The binder covers a mostly helical surface of the enterobacterial repressor LexA, where leucine, isoleucine and phenylalanine side chains lie among charged ones. It is an 89-residue minibinder that meets this surface with its third and fourth helices. All structures and effects on binding described here are computed rather than measured.

Target sequence: METIKKLTARQQEVLDLVADYIADHGFPPTIYELSGLMGCRSPNAANDHLRALQRKGAITITPGVSRGITITGQSVEDEAIALIRALLNGDDQARENAIAFLEMRGVEL

Starting binder sequence: MSESERRAARIQQALEELVARHRSGDPLRSPEEATEAPRRLFGDGEIDERRFALYSEAFRLIYELAERGDEEILEQAKLVFGALIAALA

The predicted pose of the binder on its target:
Amino acid sequence: METIKKLTARQQEVLDLVADYIADHGFPPTIYELSGLMGCRSPNAANDHLRALQRKGAITITPGVSRGITITGQSVEDEAIALIRALLNGDDQARENAIAFLEMRGVEL
Amino acid sequence: MSESERRAARIQQALEELVARHRSGDPLRSPEEATEAPRRLFGDGEIDERRFALYSEAFRLIYELAERGDEEILEQAKLVFGALIAALA
Repeated sequence: METIKKLTARQQEVLDLVADYIADHGFPPTIYELSGLMGCRSPNAANDHLRALQRKGAITITPGVSRGITITGQSVEDEAIALIRALLNGDDQARENAIAFLEMRGVEL
Repeated sequence: MSESERRAARIQQALEELVARHRSGDPLRSPEEATEAPRRLFGDGEIDERRFALYSEAFRLIYELAERGDEEILEQAKLVFGALIAALA
């Protein structure tokens, strides 16, 4: 169980690019847009990274949908519950993470 | 106001009433009272199983925060819950 979900530094970087794009635009990037963000010369390299992320369970890609990338386990809903739980448990940085979550969504603090 | 917005307002109000009950010194008679509103909405078919699970967990957590008495952290949790409602609406 311990090794299946571990991302390499590059895989985490690609996942972060997808997450940042969604945060900025409200929808995931296309493969072509992601290739540009990654600095790849072709969409094939971006697609290879996306398939690696999917094999590790970090994303789901809906076939036939140009903006079909979904980040697994990082939905706003799941993140909100995790933040509320972290606040209850008194986890380190729980307050800072909740503030960042709210600021990204335009909620006044 | 859309049906989803009306539903969101009902669940938000139910959470505020749950927290207000604690502040007035009227504790829950049983643990299941914390999730009565999500359970009622699910039983009536107004929310699906996913919303029921998410709202129920949030209600439990926020009521427990209210019992802890840290008002600043409670208010942060209520704001995070508001963002959850908006995402699900």

Each step applies swaps to the best design so far. Target residues are marked as LexA's, and all others belong to the binder.

Step 1, I62V+G69Q, shortens a helix 3 residue resting on LexA I84 and replaces a loop glycine with no stable contact. The pair is predicted to weaken binding. The variant cannot be placed reliably on the target, so reduced nonpolar packing and a less flexible loop are only possible causes.

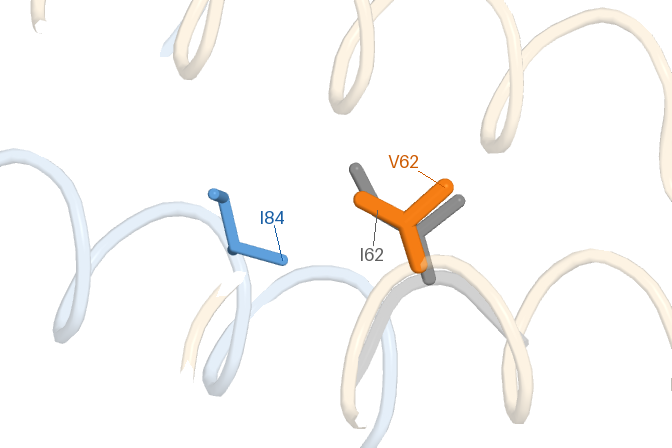
I62V beside LexA I84, with the old side chain gray, the new one orange and the target blue. Here and below, any dashes link polar atoms that lie close in one sampled model; only those that persist from model to model count as bonds in the text.

Step 2, A58I+A83L, enlarges two alanines: A58 on helix 3 grazes LexA I81 and I84, and A83 on helix 4 meets LexA F101. Binding is predicted to weaken sharply. No dependable binding geometry emerges, and one or both sites may lack room for a branched chain.

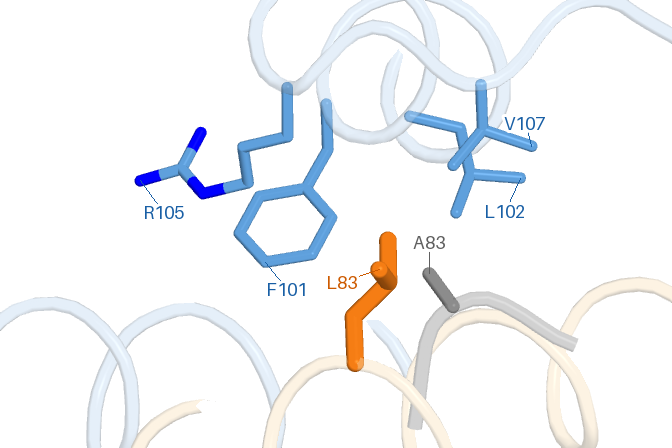
A83L with LexA F101, L102, R105 and V107.

Step 3, A58W+E64I, alters the same lightly touching A58 and a helix 3 glutamate lying against LexA L88. This is predicted to be very harmful. The modelled complex is uncertain, but an indole in place of a methyl group could hold the helices apart.

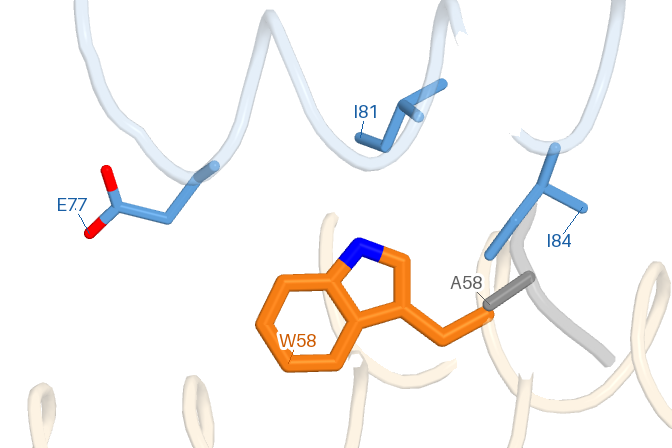
A58W with LexA E77, I81 and I84.

In step 4, A77W+V80Y puts aromatic rings on helix 4, where A77 contacts LexA I84 and V80 nestles among LexA A80, L83, I84, F101 and L102. The swaps are predicted to weaken binding. Their contacts are unresolved, though a hollow that fits valine may be too tight for tyrosine.

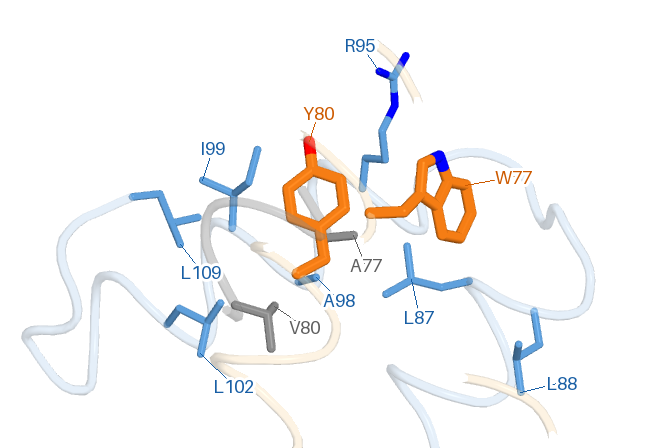
A77W+V80Y near LexA L87, L88, R95 and L102.

Step 5, E72Q+A83K, changes a helix 4 glutamate salt-bridged to LexA R95 and the alanine against LexA F101. The combination is predicted to be harmful. With no trustworthy placement, the cause could be the loss of the pairing charge or the arrival of lysine beside a nonpolar ring.

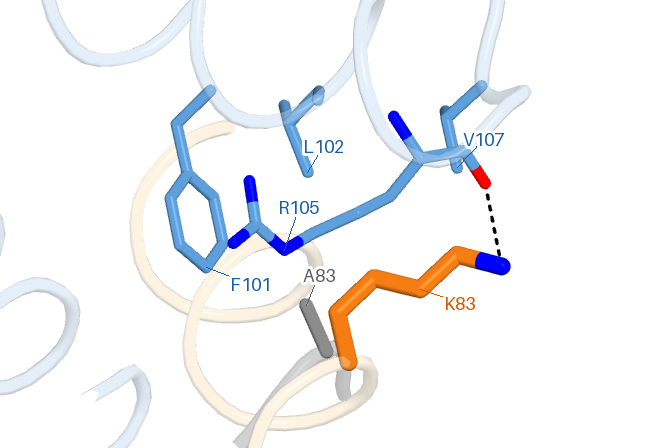
A83K near LexA F101, L102, R105 and V107.

Step 6, L61I+V80W, replaces a helix 3 leucine lying across LexA I84 and R85, along with the enclosed V80. Weaker binding is predicted, and the binder's position is again unclear. As with tyrosine, crowding at position 80 is plausible, although neither ring is tested alone.

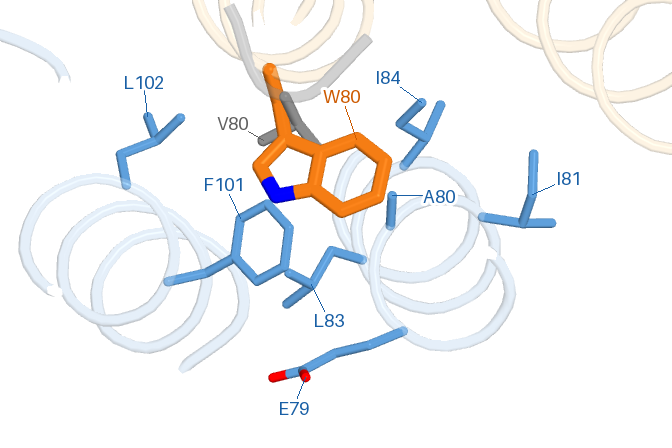
V80W, overlaid on the earlier design's pose, among LexA A80, L83, I84, F101 and L102.

Step 7 makes A53R+L65I on helix 3, where A53 has no lasting contact and L65 touches LexA L87 and L88. The pair is predicted to strengthen binding and becomes the best design so far. R53 finds no steady partner and I65 keeps only LexA L88, so the contacts do not explain the gain.

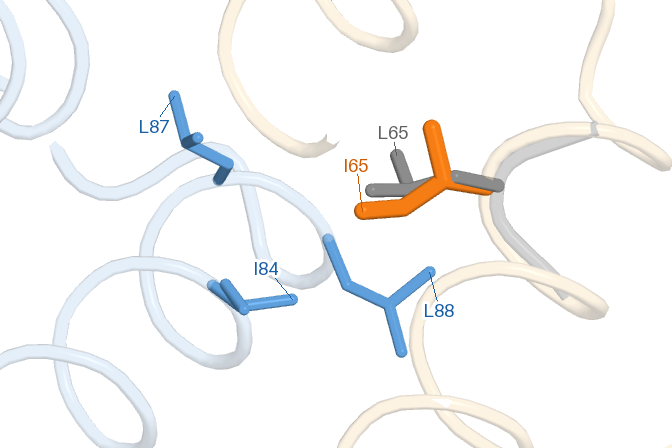
L65I with LexA I84, L87 and L88.

Step 8, D48S+Q76L, changes a loop aspartate with no regular partner and a helix 4 glutamine against LexA R95. This is predicted to be helpful, and both swaps are carried forward. S48 stays free, while L76 touches LexA L87 as well as R95. Elsewhere L54 gains LexA I81, while I73, A83 and A87 lose contacts. Leucine probably suits the nonpolar surface of LexA L87 and the arginine's hydrocarbon stem, though its effect is not isolated.

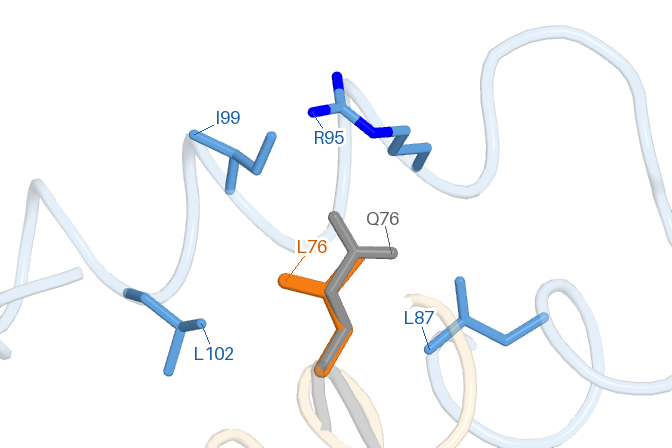
Q76L near LexA L87, R95, I99 and L102, with the old binder overlaid on the new pose.

In step 9, L54Y+A77I replaces a helix 3 leucine resting on LexA E77 and I81 and an alanine now just brushing LexA I84 and L87. The swaps are predicted to weaken binding greatly. Y54 adds a hydrogen bond to LexA D78 and I77 presses on both its neighbors, but R50 and I62 lose packing. The added bulk may disturb how the helices sit.

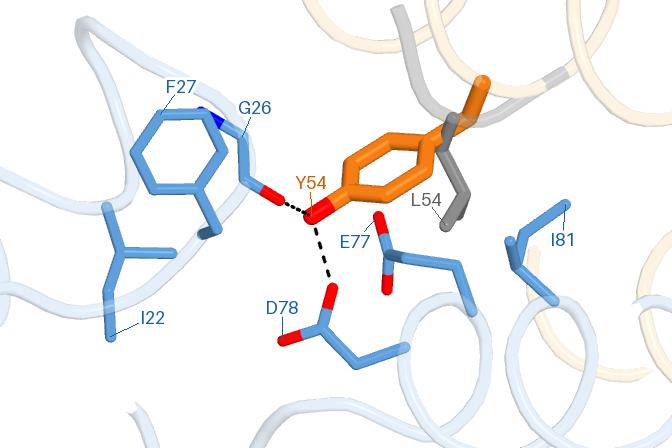
L54Y near LexA E77, D78 and I81.

Step 10, R51Q+I65L, changes a helix 3 arginine skimming LexA Q12 and restores leucine against LexA L88. It is predicted to be harmful. Q51 has no stable contact, L65 regains LexA L87, and E72 loses its packing against LexA R95. Other contacts appear, so the cause is unclear, but side-chain shape at 65 may matter more than reach.

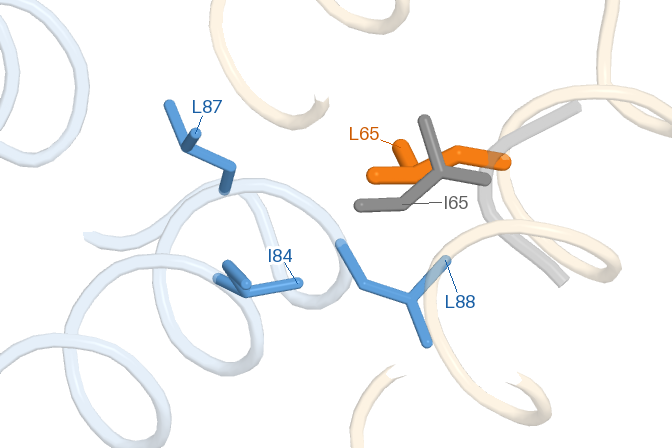
I65L with LexA I84, L87 and L88.

Step 11, S48E+E64Q, adds a charge at the free loop position and removes one beside LexA L88. The pair is predicted to be harmless but brings no gain and is not kept. Q64 holds the same contact, suggesting that the chain's shape matters more here than its charge.

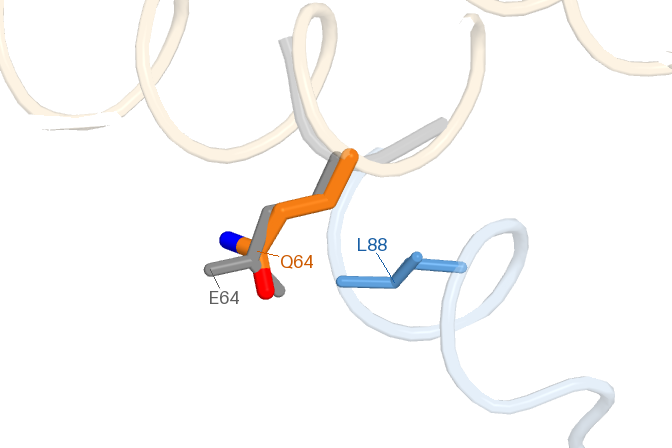
E64Q beside LexA L88.

Step 12, R51Q+A89Q, alters the arginine near LexA Q12 and the C-terminal alanine, which has no steady partner. Predicted binding is essentially unchanged, and neither swap is adopted. Neither glutamine engages the target. This apparent tolerance of R51Q makes I65L the likelier liability in step 10.

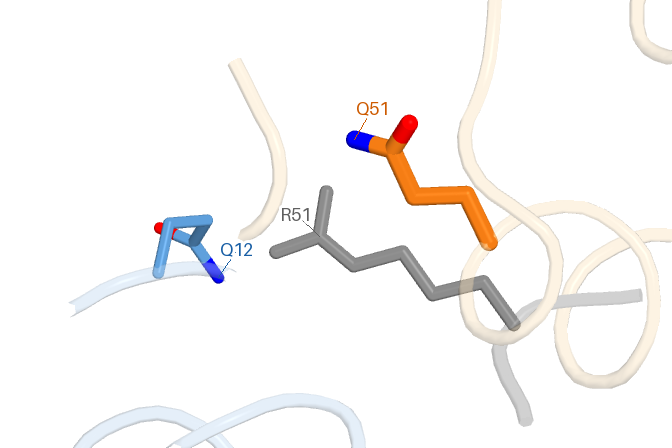
R51Q beside LexA Q12.

In step 13, R53K+A77Q replaces residues in faint contact, R53 with LexA A23 and A77 with LexA I84 and L87. The change is predicted to be neutral and is set aside. K53 has no stable partner. Q77 lies against both neighbors and hydrogen-bonds to the backbone of LexA I84, while I62 loses that residue. The new bond may only repay the cost of burying an amide.

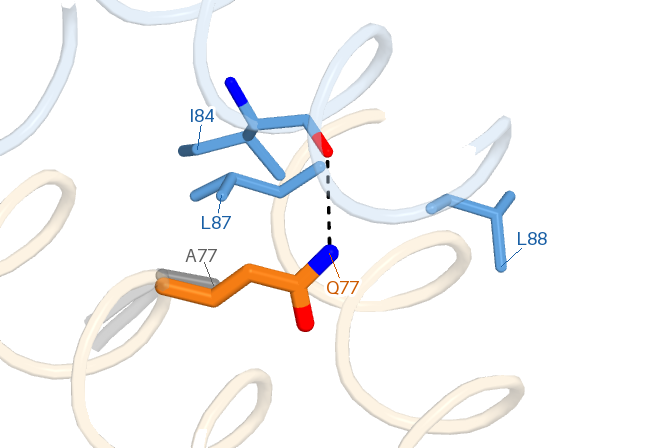
A77Q with LexA I84, L87 and L88.

Step 14, L76F+L84I, changes two helix 4 leucines, the first on LexA L87 and R95, the second on LexA E77 and A80. Binding is predicted to weaken. F76 extends to LexA I99 and the new isoleucine keeps both partners, but binder L88 leaves LexA E77. Either new shape might loosen the end of the helix.

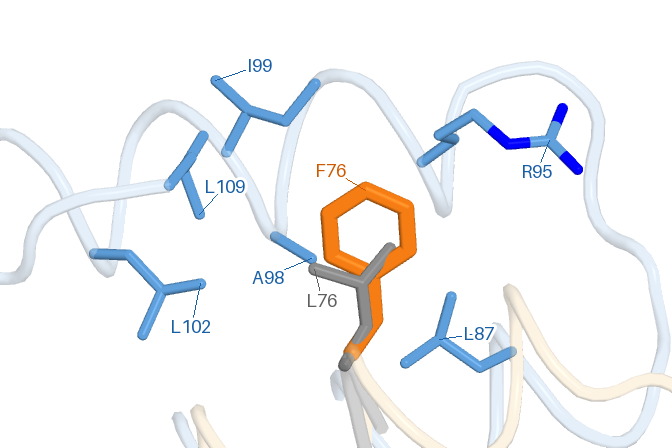
L76F near LexA L87, R95 and I99.

Step 15, I65L+L79E, alters the isoleucine on LexA L88 and a helix 4 leucine on LexA L102. Together they are predicted to be harmful. Both contacts persist, but a carboxylate is probably a poor neighbor for leucine, and L65 again coincides with lost packing between E72 and LexA R95.

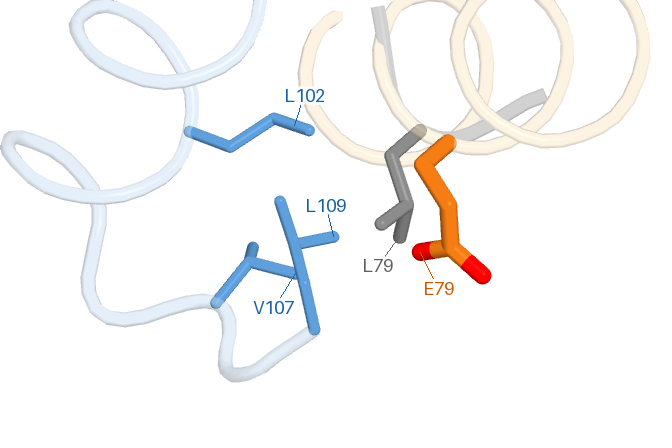
L79E with LexA L102, V107 and L109.

Step 16 is R68T+E71D. On helix 3, R68 leans on LexA L88 and hydrogen-bonds to its backbone, whereas E71 on helix 4 has no regular contact. The swaps are predicted to strengthen binding and join the best design so far. T68 only grazes LexA L88, D71 stays free, and E57 gains packing on LexA I81. The hydrogen bond appears dispensable, and a shorter side chain may let helix 3 settle, though neither swap can be credited alone.

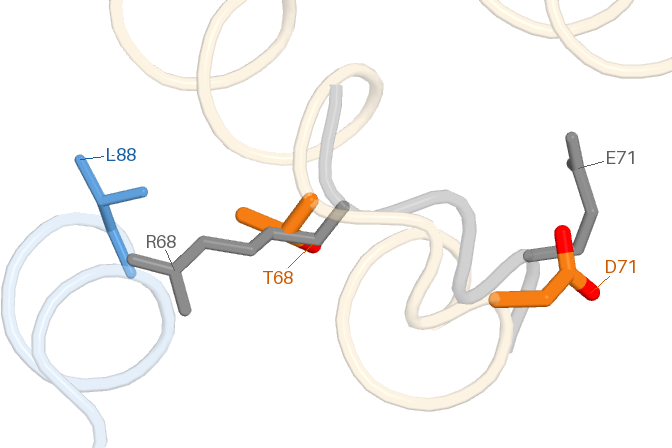
R68T+E71D with LexA L88.

In step 17, A58G+E75R removes a methyl group just reaching LexA I81 and reverses an unengaged charge on helix 4. This is predicted to weaken binding. G58 and R75 make only glancing contact, with LexA I81 and L109 respectively, and packing shifts around L54, V80 and L84. Glycine may destabilize helix 3.

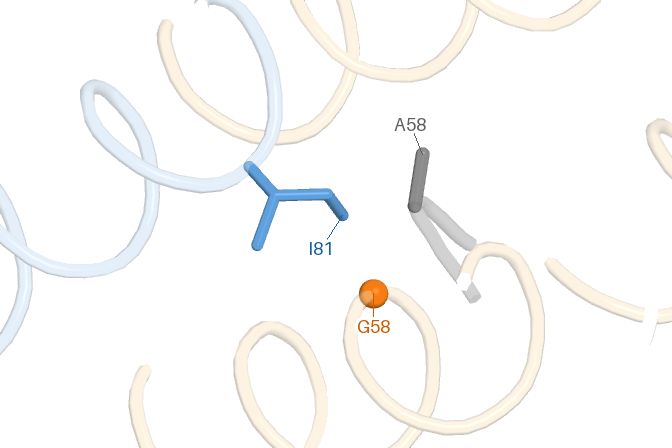
A58G beside LexA I81.

Step 18, I65M+L84Y, replaces the isoleucine on LexA L88 and a leucine now seated on LexA V76, E77 and A80. The pair is predicted to be very harmful. M65 spreads to LexA I84 and L87, and Y84 hydrogen-bonds to LexA E77 but leaves LexA V76. Binder L54 and L88 also lose packing, suggesting that the longer side chains disrupt the surrounding fit.

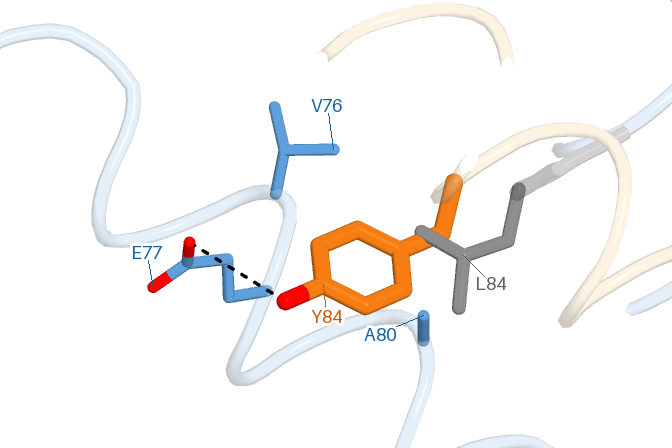
L84Y with LexA V76, E77 and A80.

The best design overall comes from step 16. It carries D48S+A53R+L65I+R68T+E71D+Q76L, has a confidently modelled interface, and is predicted to bind far better than the start.

Final binder sequence: MSESERRAARIQQALEELVARHRSGDPLRSPEEATEAPRRLFGDGEISERRFRLYSEAFRLIYEIAETGDDEILELAKLVFGALIAALA

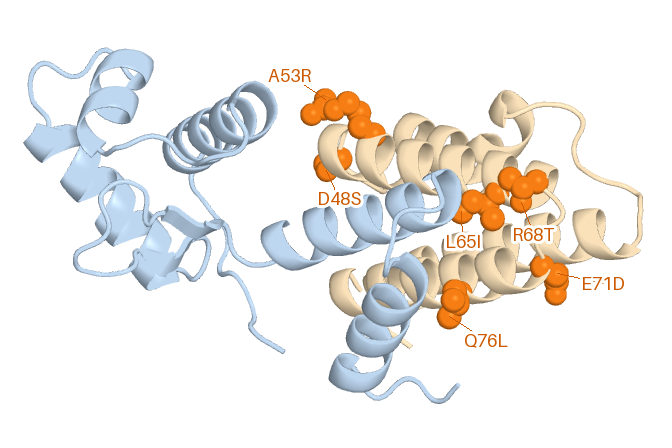
The final complex, with LexA pale blue, the binder pale orange and side chains that differ from the start as orange spheres.

The predictions favor a binder that covers this surface with medium-sized aliphatic side chains. On helix 4, V80 occupies the central hollow by LexA L83, I84, F101 and L102, flanked by I73 and leucines at 76, 79, 84 and 88. On helix 3, L54, L61 and I65 follow LexA I81, I84 and L88, with isoleucine apparently preferred to leucine or methionine at 65. Complementary charges line the rim, where R50, E57 and E72 pair with LexA E77, R85 and R95, respectively.

Because the swaps come in pairs, single-position preferences remain inferences. With that caveat, the predictions favor alanine at 58 and 83, accept alanine or glutamine at 77, and allow a short residue at 68. They disfavor aromatic rings at 54, 58, 76, 77, 80 and 84, charge at 79 or 83, glycine at 58, and extra hydrogen bonds gained at the expense of neighboring packing.